# Side-chain chemistry at the interface of a minibinder and a Clostridium replicase

A tryptophan in a loop marks one edge of the binding site on this Clostridium replicase. Beside it lie a tyrosine, a phenylalanine and several aliphatic side chains, bordered by charged residues. The binder is a helical protein of 90 residues. All structures and binding effects described here are computed, and none has been measured.

Target sequence: MKIIRVNRGNGKTTELVKKSNKEWQYIICKDEQRVQIIMETAKWLKLDIPFPIIIKELPLRSIHIESVLVDDLDDVLESIIGKRIDYATTSCEIEG

Starting binder sequence: MDIFKNRKKLDELVKEFKKKMGLDNEISNFDIKTLAYLIKTGNDKKFEKLFKALAKEYPEYFEKFGGVSLDEIIKIFKDKLKELIDKYLN

Predicted structure:
């Protein structure tokens, strides 16, 4: 897993949409508001992507889905947990 | 302007599609949403790729079409999804 860290509003959605189109991977996001932002970004870039999945549709049981992309990792994770995360550790590569 | 901006209408389309096609199996709603979106954008290559993946994953459902080619089943799915997209257009 690779985590991409950028300043707020600086191309995170654009990079995620490009990867989703290139690798044909579903994007997991928090809610419908994020779905609309992602899809408007895809439309603006003229790229087709799989229609984004919201956390309410988890867990993913489809065998054809081997891996996913996550929009706004901490927001998604806190939404699943239902609490703010005070500390987290990772061995993942962090870019940015 | 389109159903993909209205989650309620999109969810209703998926529910109606699954009912009309006899999809009592575990095909996920988000896969149907992607198939429907690819009809809207005209991306036949990605539609057929996802469709074939679903046919491999759920062979029991697709065996109901015995004697019908995969291409004919794809056409049936495309036609029904297009019909429903047009029905929920607004």
């Amino acid at each position: 897993m690779k985590i991409i860290r950028v300043n707020r509003g600086n191309g995170k959605t654009t990079e995620l949409v490009k990867k989703s189109n290139k690798e044909w991977q579903y994007i997991i996001c928090k809610d419908e508001q994020r779905v609309q932002i992602i899809m408007e970004t895809a439309k603006w870039l003229k790229l087709d992507i799989p229609f984004p999945i919201i956390i309410k549709e988890l867990p993913l049981r489809s065998i054809h889905i081997e891996s996913v992309l996550v929009d706004d990792l901490d927001d998604v994770l806190e939404s699943i947990i239902g609490k703010r995360i005070d500390y987290a550790t990772t061995s993942c590569e962090i870019e940015g | 302007m389109d159903i993909f901006k209205n989650r309620k209408k999109l969810d209703e389309l998926v529910k109606e599609f699954k009912k009309k096609m006899g999809l009592d199996n575990e095909i996920s709603n988000f896969d149907i949403k992607t198939l429907a979106y690819l009809i809207k954008t005209g991306n036949d290559k990605k539609f057929e790729k996802l469709f074939k993946a679903l046919a491999k994953e759920y062979p029991e459902y697709f065996e109901k079409f015995g004697g019908v080619s995969l291409d004919e089943i794809i056409k049936i799915f495309k036609d029904k999804l297009k019909e429903l997209i047009d029905k929920y257009l607004n």

Each mutant is made from the best design so far and compared with it. Mutations are always in the binder, and the residues they contact belong to the target.

## The edges of the site

The first mutant changes lysine 46 to methionine and leucine 54 to methionine, both in helix 3. Lys46 rests on Trp24, while Leu54 only grazes His64. The pair leaves a weaker predicted binder. Both methionines keep those contacts, but the binder's Ser28 and Asp31 lose hydrogen bonds to Ser62, suggesting an indirect disturbance.

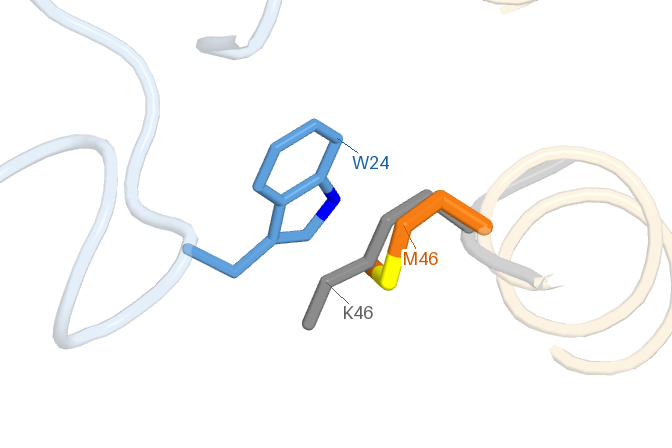
Lysine 46 to methionine beside Trp24, with the old side chain gray, the new one orange and target residues blue. Each close-up shows one of several predicted models, with close polar atoms joined by dashes; the text follows the consensus of the predictions, so the two can differ.

Phenylalanine 4 to leucine is paired with leucine 50 to isoleucine. Phe4, in the opening loop, lies against Phe51 and bonds through its backbone to Gln36; Leu50 brushes Tyr26 and His64. Where these changes are made, predicted affinity falls steeply. Leu4 trades both contacts for Met39 and Glu40, and Ile50 meets Trp24. Losing aromatic packing on Phe51 may contribute.

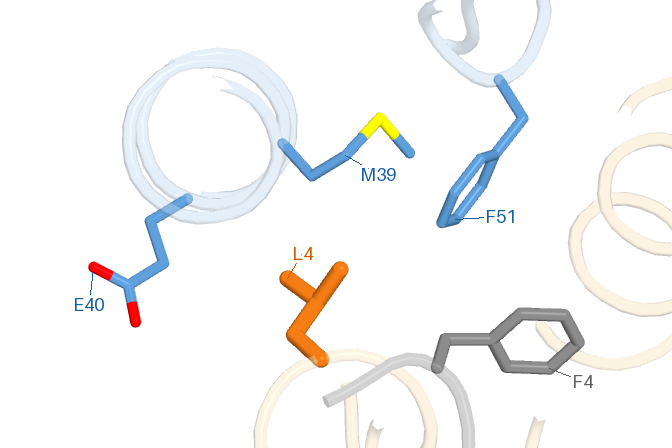
Phenylalanine 4 to leucine, with the target's Met39, Glu40 and Phe51.

Next come lysine 5 to glutamate and glutamate 57 to glutamine. Lys5 forms a salt bridge with Glu40, while the binder's Glu57, in helix 3, lies along Ser62 and Ile63 and bonds to the backbone of Ile63 and His64. Carrying both, the binder is greatly impaired in modelled binding. Glu5 loses the bridge, and Gln57 exchanges the His64 bond for one to the Arg61 backbone. Either lost charge could be responsible.

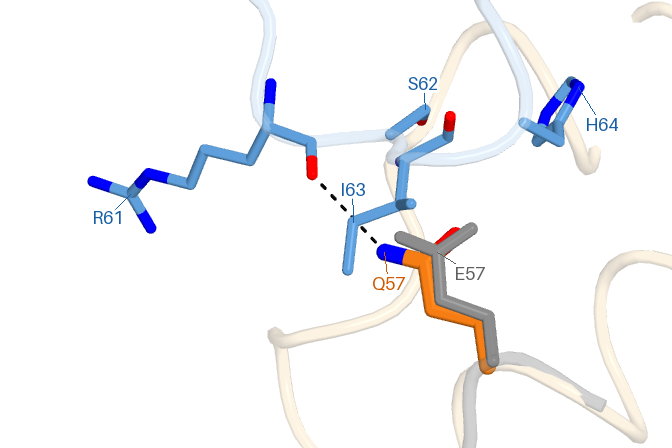
Glutamate 57 to glutamine, with the target's Arg61, Ser62, Ile63 and His64.

Arginine 7 to tryptophan accompanies lysine 33 to alanine. Arg7, in helix 1, touches Ile54 and pairs with Glu32; Lys33, in helix 2, lies across Phe51 and pairs with the target's Glu57. These mutations severely compromise predicted affinity. No reliable bound arrangement emerges, so removing positive charges from this acidic surface is only a plausible explanation.

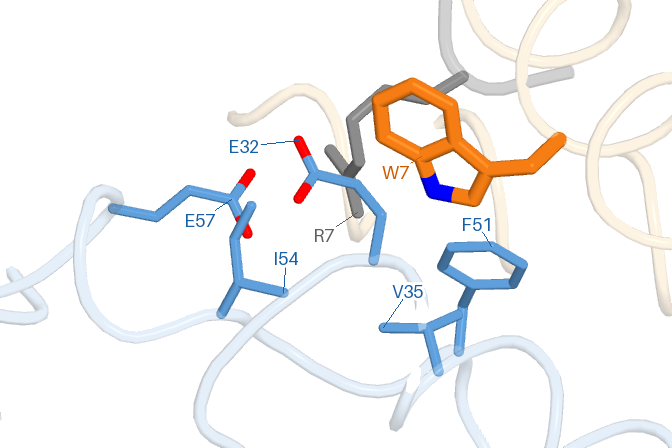
Arginine 7 to tryptophan, with the target's Glu32, Val35, Phe51, Ile54 and Glu57.

Lysine 5 to arginine and glutamate 57 to threonine revisit the Glu40 bridge and the backbone bonds at Ile63 and His64. The computed verdict is greatly reduced binding. Arg5 retains the bridge, whereas Thr57 merely touches Ile63. Threonine is probably too short to reach the backbone, making it the likelier cause.

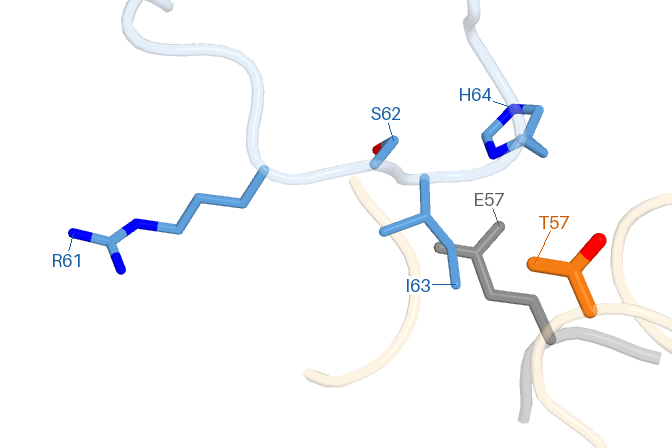
Glutamate 57 to threonine, with the target's Arg61 through His64.

## The opening residues and the central hydrophobic patch

Phenylalanine 4 to tyrosine alters the ring on Phe51, alongside isoleucine 32 to valine and glutamate 63 to lysine, at positions without lasting target contact. The combination leaves an about equally good predicted binder. Tyr4 keeps Phe51, packs against Gln36, Met39 and Glu40, and hydrogen bonds to Glu40. Losses elsewhere may offset these gains, and the starting design is retained.

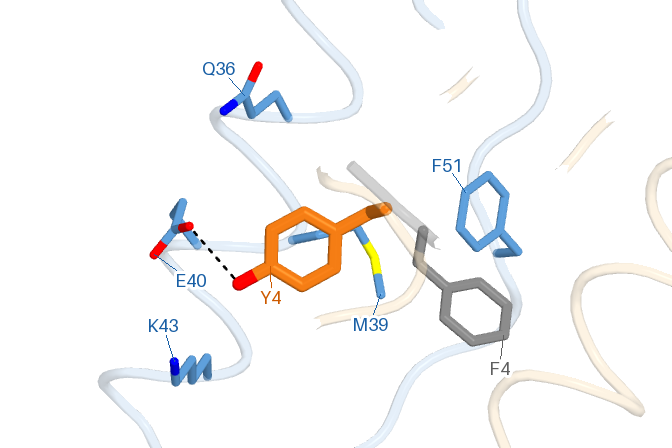
Phenylalanine 4 to tyrosine, with the target's Gln36, Met39, Glu40, Lys43 and Phe51.

Phenylalanine 30 to histidine joins lysine 46 to glutamine and glycine 66 to aspartate. Phe30, in helix 2, nestles among Tyr26, Ile53, Glu57, Leu60 and Ile65; Lys46 touches Trp24, and Gly66 has no steady partner. With these mutations, modelled affinity drops sharply. Gln46 adds a hydrogen bond to Trp24, but His30 loses Glu57 and Ile65. A smaller, polar ring probably suits this oily patch poorly.

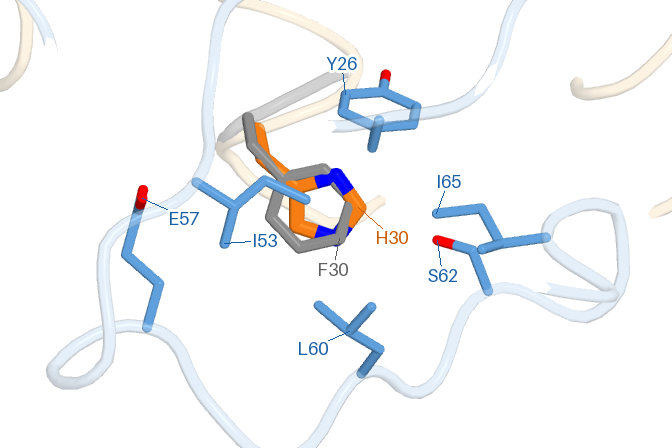
Phenylalanine 30 to histidine, with the target's Tyr26, Ile53, Leu60 and Ile65.

Phenylalanine 30 to histidine recurs in that patch, now with arginine 7 to leucine at the Glu32 bridge. Carrying this pair, the binder is impaired in predicted binding. Leu7 touches Glu32, Val35 and Phe51, while His30 keeps only Ile53. Suspicion of histidine grows, although it is never tested alone.

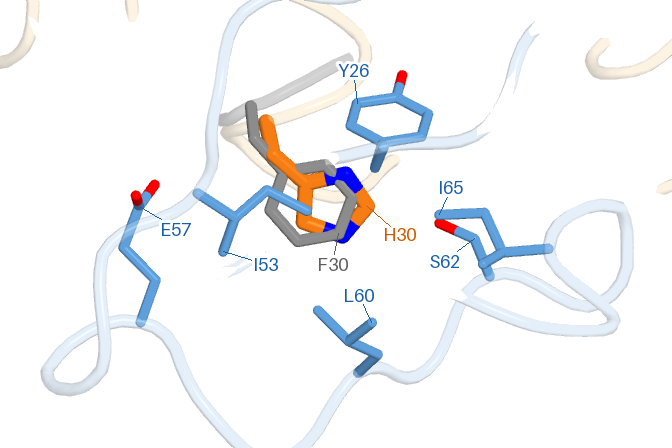
Phenylalanine 30 to histidine, with the target's Tyr26, Ile53, Glu57, Leu60, Ser62 and Ile65.

Arginine 7 to proline is combined with serine 28 to glycine and asparagine 29 to serine. Arg7 contacts Glu32 and Ile54, Ser28 bonds to Ser62, and Asn29 has no regular partner. The mutations boost predicted affinity, and all three are carried forward. Pro7 simply rests on Glu32, Gly28 loses its bond, and Ser29 skims the target's Glu57. These sparser contacts do not explain the gain; proline and glycine may favor a suitable backbone shape.

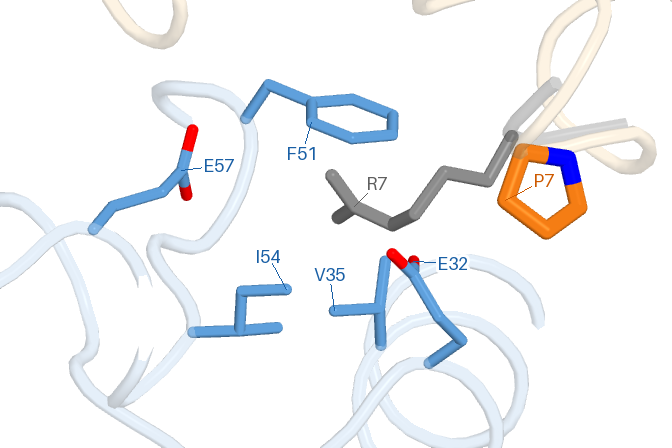
Arginine 7 to proline, with the target's Glu32, Val35, Phe51, Ile54 and Glu57.

## Around the target's Phe51

Lysine 33 to methionine and threonine 34 to lysine alter the middle of helix 2. Lys33 spans Phe51 and the target's Glu57, while Thr34 touches Pro50 and bonds to Tyr26 and the Phe51 backbone. The predicted verdict is much poorer binding. The complex cannot be modelled with confidence. Methionine cannot form the salt bridge, and lysine may be too long for threonine's place.

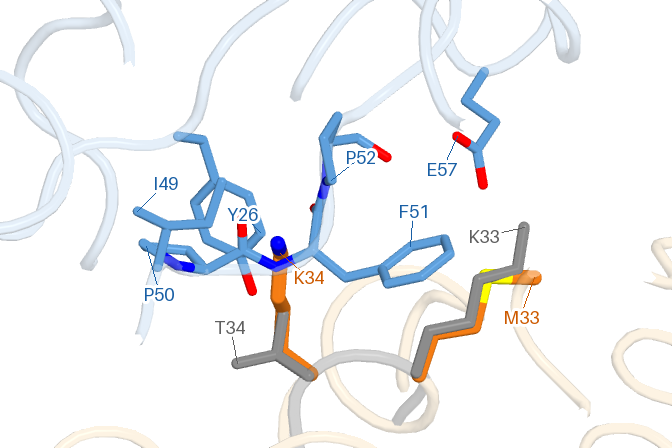
Threonine 34 to lysine and lysine 33 to methionine, laid onto the earlier design's pose near the target's Tyr26, Pro50, Phe51 and Glu57.

Leucine 10 to tyrosine changes a helix 1 contact with Phe51, and glutamate 57 to aspartate shortens the side chain bonded to the Ile63 and His64 backbone. Together they leave a far weaker predicted binder. Its placement is uncertain: tyrosine might crowd Phe51, or aspartate might fall short despite keeping the charge.

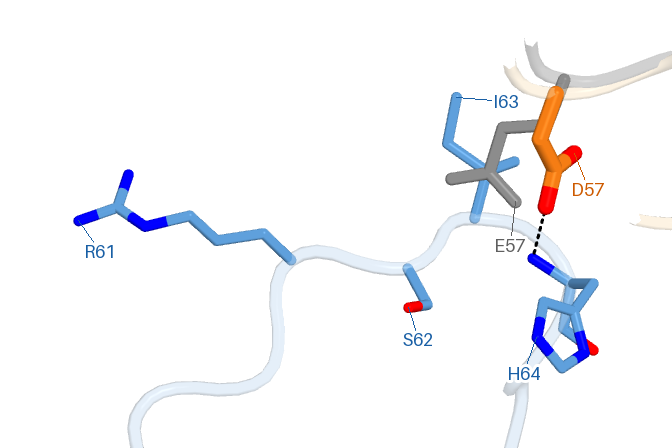
Glutamate 57 to aspartate, with the target's Arg61 through His64.

Phenylalanine 4 to tyrosine returns at the Phe51 contact, with leucine 89 to phenylalanine, away from the interface in helix 5. Here predicted affinity climbs, and both mutations enter the best design so far. Tyr4 again spreads across Gln36, Met39, Glu40 and Phe51 and bonds to Glu40, while the binder's Asp2 gains a salt bridge with Lys43. Phe89 makes no steady target contact. Since tyrosine brought no net gain earlier, credit remains uncertain.

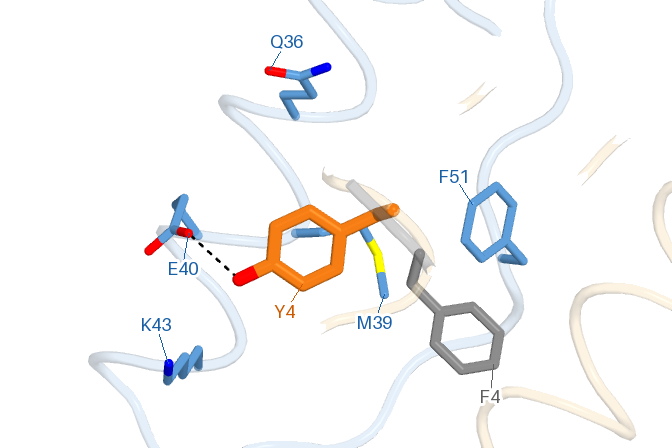
Phenylalanine 4 to tyrosine, with the target's Gln36, Met39, Glu40, Lys43 and Phe51.

## Trp24, Asp48 and the surrounding rim

Proline 7 to leucine alters the contact with Glu32, and asparagine 43 to methionine replaces a loop residue hydrogen bonded to Asp48. Carrying these, the binder is heavily impaired in computed binding. No dependable pose results. Methionine cannot donate the bond to Asp48, though losing proline may also matter.

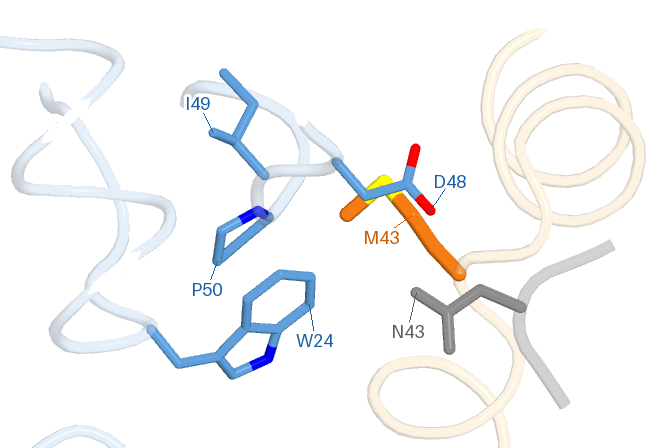
Asparagine 43 to methionine, laid onto the earlier design's pose near the target's Trp24, Asp48, Ile49 and Pro50.

Proline 7 to methionine, phenylalanine 30 to tyrosine and threonine 41 to lysine change the Glu32 contact, the central patch and a hydrogen bond to Asp48, respectively. The mutations spare predicted affinity but are not adopted. Met7 adds Val35 and Phe51, and Lys41 forms a salt bridge with Asp48. Tyr30 preserves the ring's packing and gains bonds to Tyr26, Ser62 and the Arg61 backbone. Proline thus appears dispensable in this combination.

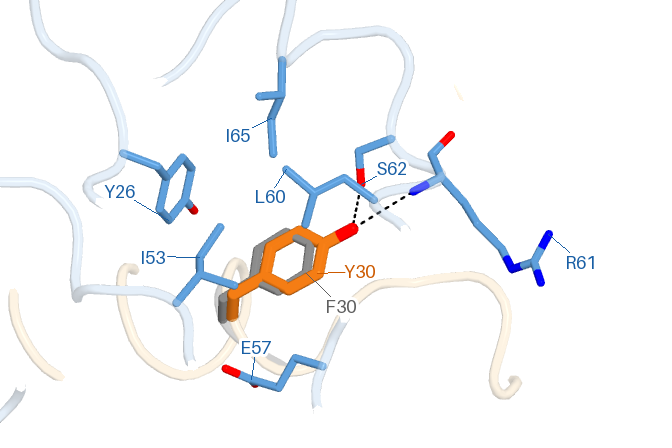
Phenylalanine 30 to tyrosine, with the target's Tyr26, Ile53, Leu60, Arg61, Ser62 and Ile65.

Leucine 38 to valine shortens a helix 2 residue resting on Trp24, while asparagine 43 to histidine changes a partner of Asp48. The verdict is a large predicted loss of binding. Both replacements keep their partners, but the binder's Thr41 loses Asp48. This corner may depend on precise side-chain shapes.

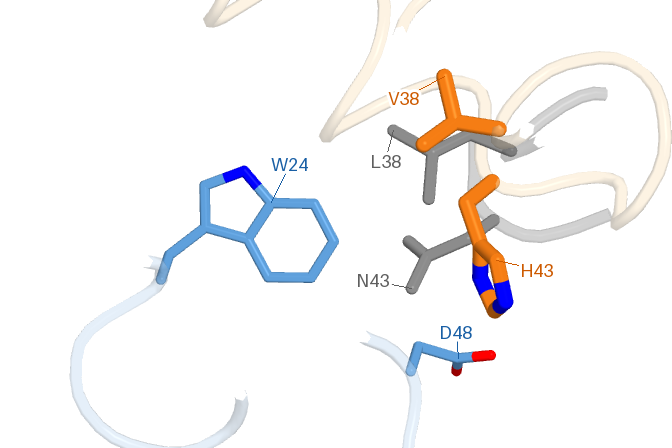
Leucine 38 to valine and asparagine 43 to histidine, with the target's Trp24 and Asp48.

Tyrosine 4 to phenylalanine removes the hydroxyl near Glu40, and lysine 46 to glutamine revisits the Trp24 contact. They leave a comparable predicted binder, and neither is kept. Phe4 still touches Met39, Glu40 and Phe51, while Gln46 bonds to Trp24. Unless the effects cancel, the hydroxyl contributes little, and glutamine is unlikely to explain the earlier loss alongside His30.

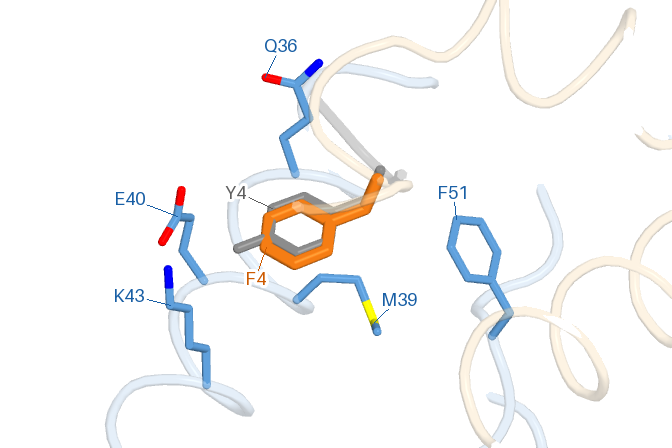
Tyrosine 4 to phenylalanine, with the target's Gln36, Met39, Glu40, Lys43 and Phe51.

Isoleucine 3 to valine, tyrosine 4 to histidine and serine 29 to aspartate follow. Ile3 grazes Phe51, Tyr4 packs there and bonds to Glu40, and Ser29 now bonds to the target's Glu57. With these changes, modelled affinity is preserved, and the best design so far stands. Val3 still grazes Phe51, His4 keeps Met39, Phe51 and the Glu40 bond, and Asp29 sits near Glu57 despite their like charges. Position 4 seems to accept varied aromatic rings.

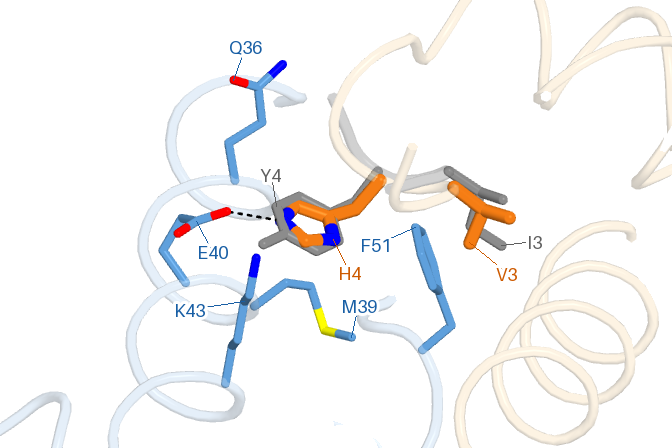
Tyrosine 4 to histidine and isoleucine 3 to valine, with the target's Met39, Glu40 and Phe51.

Aspartate 31 to isoleucine replaces a helix 2 residue bonded to Tyr26 and His64, while leucine 38 to tryptophan enlarges the one on Trp24. Carrying both, the binder is greatly impaired in predicted binding. Ile31 only packs on His64, Trp38 extends to Asp48 and Ile49, and the binder's Thr34 loses its Tyr26 bond. The added bulk apparently cannot replace this polar network and may itself disturb it.

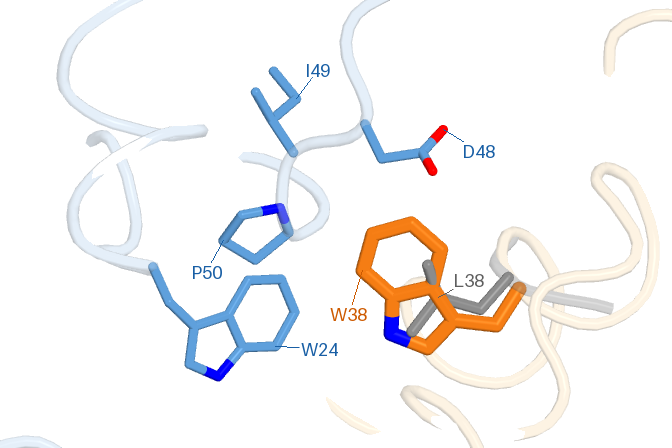
Leucine 38 to tryptophan, with the target's Trp24, Asp48, Ile49 and Pro50.

Aspartate 2 to threonine alters the salt bridge with Lys43, and leucine 38 to glycine removes the side chain against Trp24. These mutations compromise predicted affinity. Thr2 hardly reaches Lys43, Gly38 has no stable contact, and the binder's Thr41 again loses Asp48. Leucine may help hold this corner in place, though the lost bridge could also count.

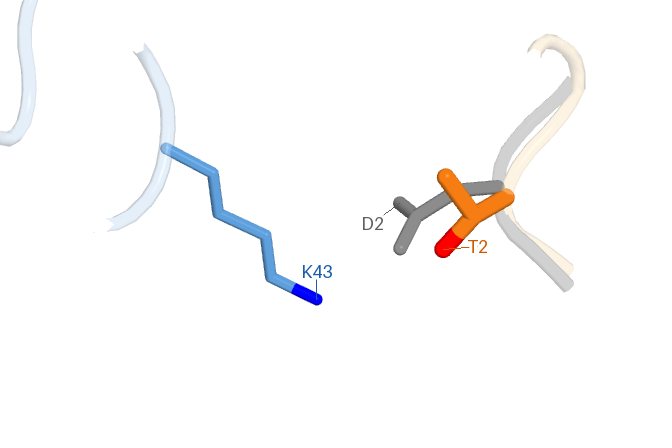
Aspartate 2 to threonine, with the target's Lys43.

## What the site asks of a binder

The best design overall carries Tyr4, Pro7, Gly28, Ser29 and Phe89. It is predicted to bind better than the starting design, with a confidently modelled interface.

Final binder sequence: MDIYKNPKKLDELVKEFKKKMGLDNEIGSFDIKTLAYLIKTGNDKKFEKLFKALAKEYPEYFEKFGGVSLDEIIKIFKDKLKELIDKYFN

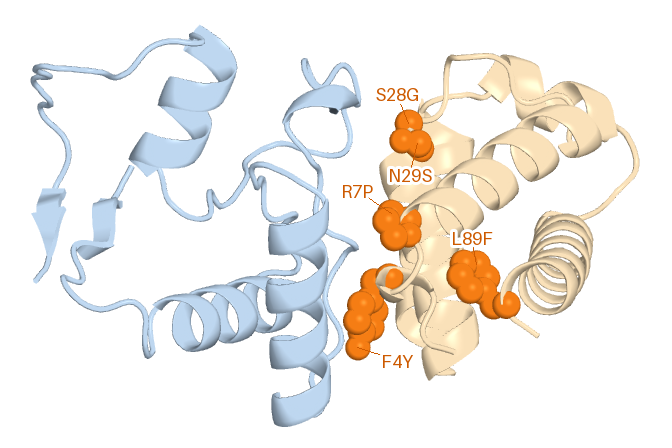
The whole final complex, with the target pale blue, the binder pale orange and side chains differing from the start as orange spheres.

Because mutations come in groups, individual preferences remain inferences. The predictions favor phenylalanine or tyrosine at binder position 30, against the target's Tyr26, Ile53, Leu60 and Ile65. They also favor an aromatic ring at 4 and leucine at 10 against Phe51, and leucine at 38 against Trp24.

Around this packing, the favored binder keeps Asp31 and Thr34 bonded to Tyr26, Lys33 paired with the target's Glu57, and a positive residue at 5 facing Glu40. Asn43, with threonine or lysine at 41, engages Asp48. The binder's own Glu57 appears to need both its length and its charge to bond with the Ile63 and His64 backbone. Pro7, Gly28 and Ser29 are favored as a group, although positions 7 and 29 allow some variation.

The predictions argue against histidine at 30, leucine at 4, resizing Leu38, shortening or neutralizing the binder's Glu57, and hydrophobic replacements at 31, 33 or 43. Extra contacts alone do not reliably improve predicted binding at this site.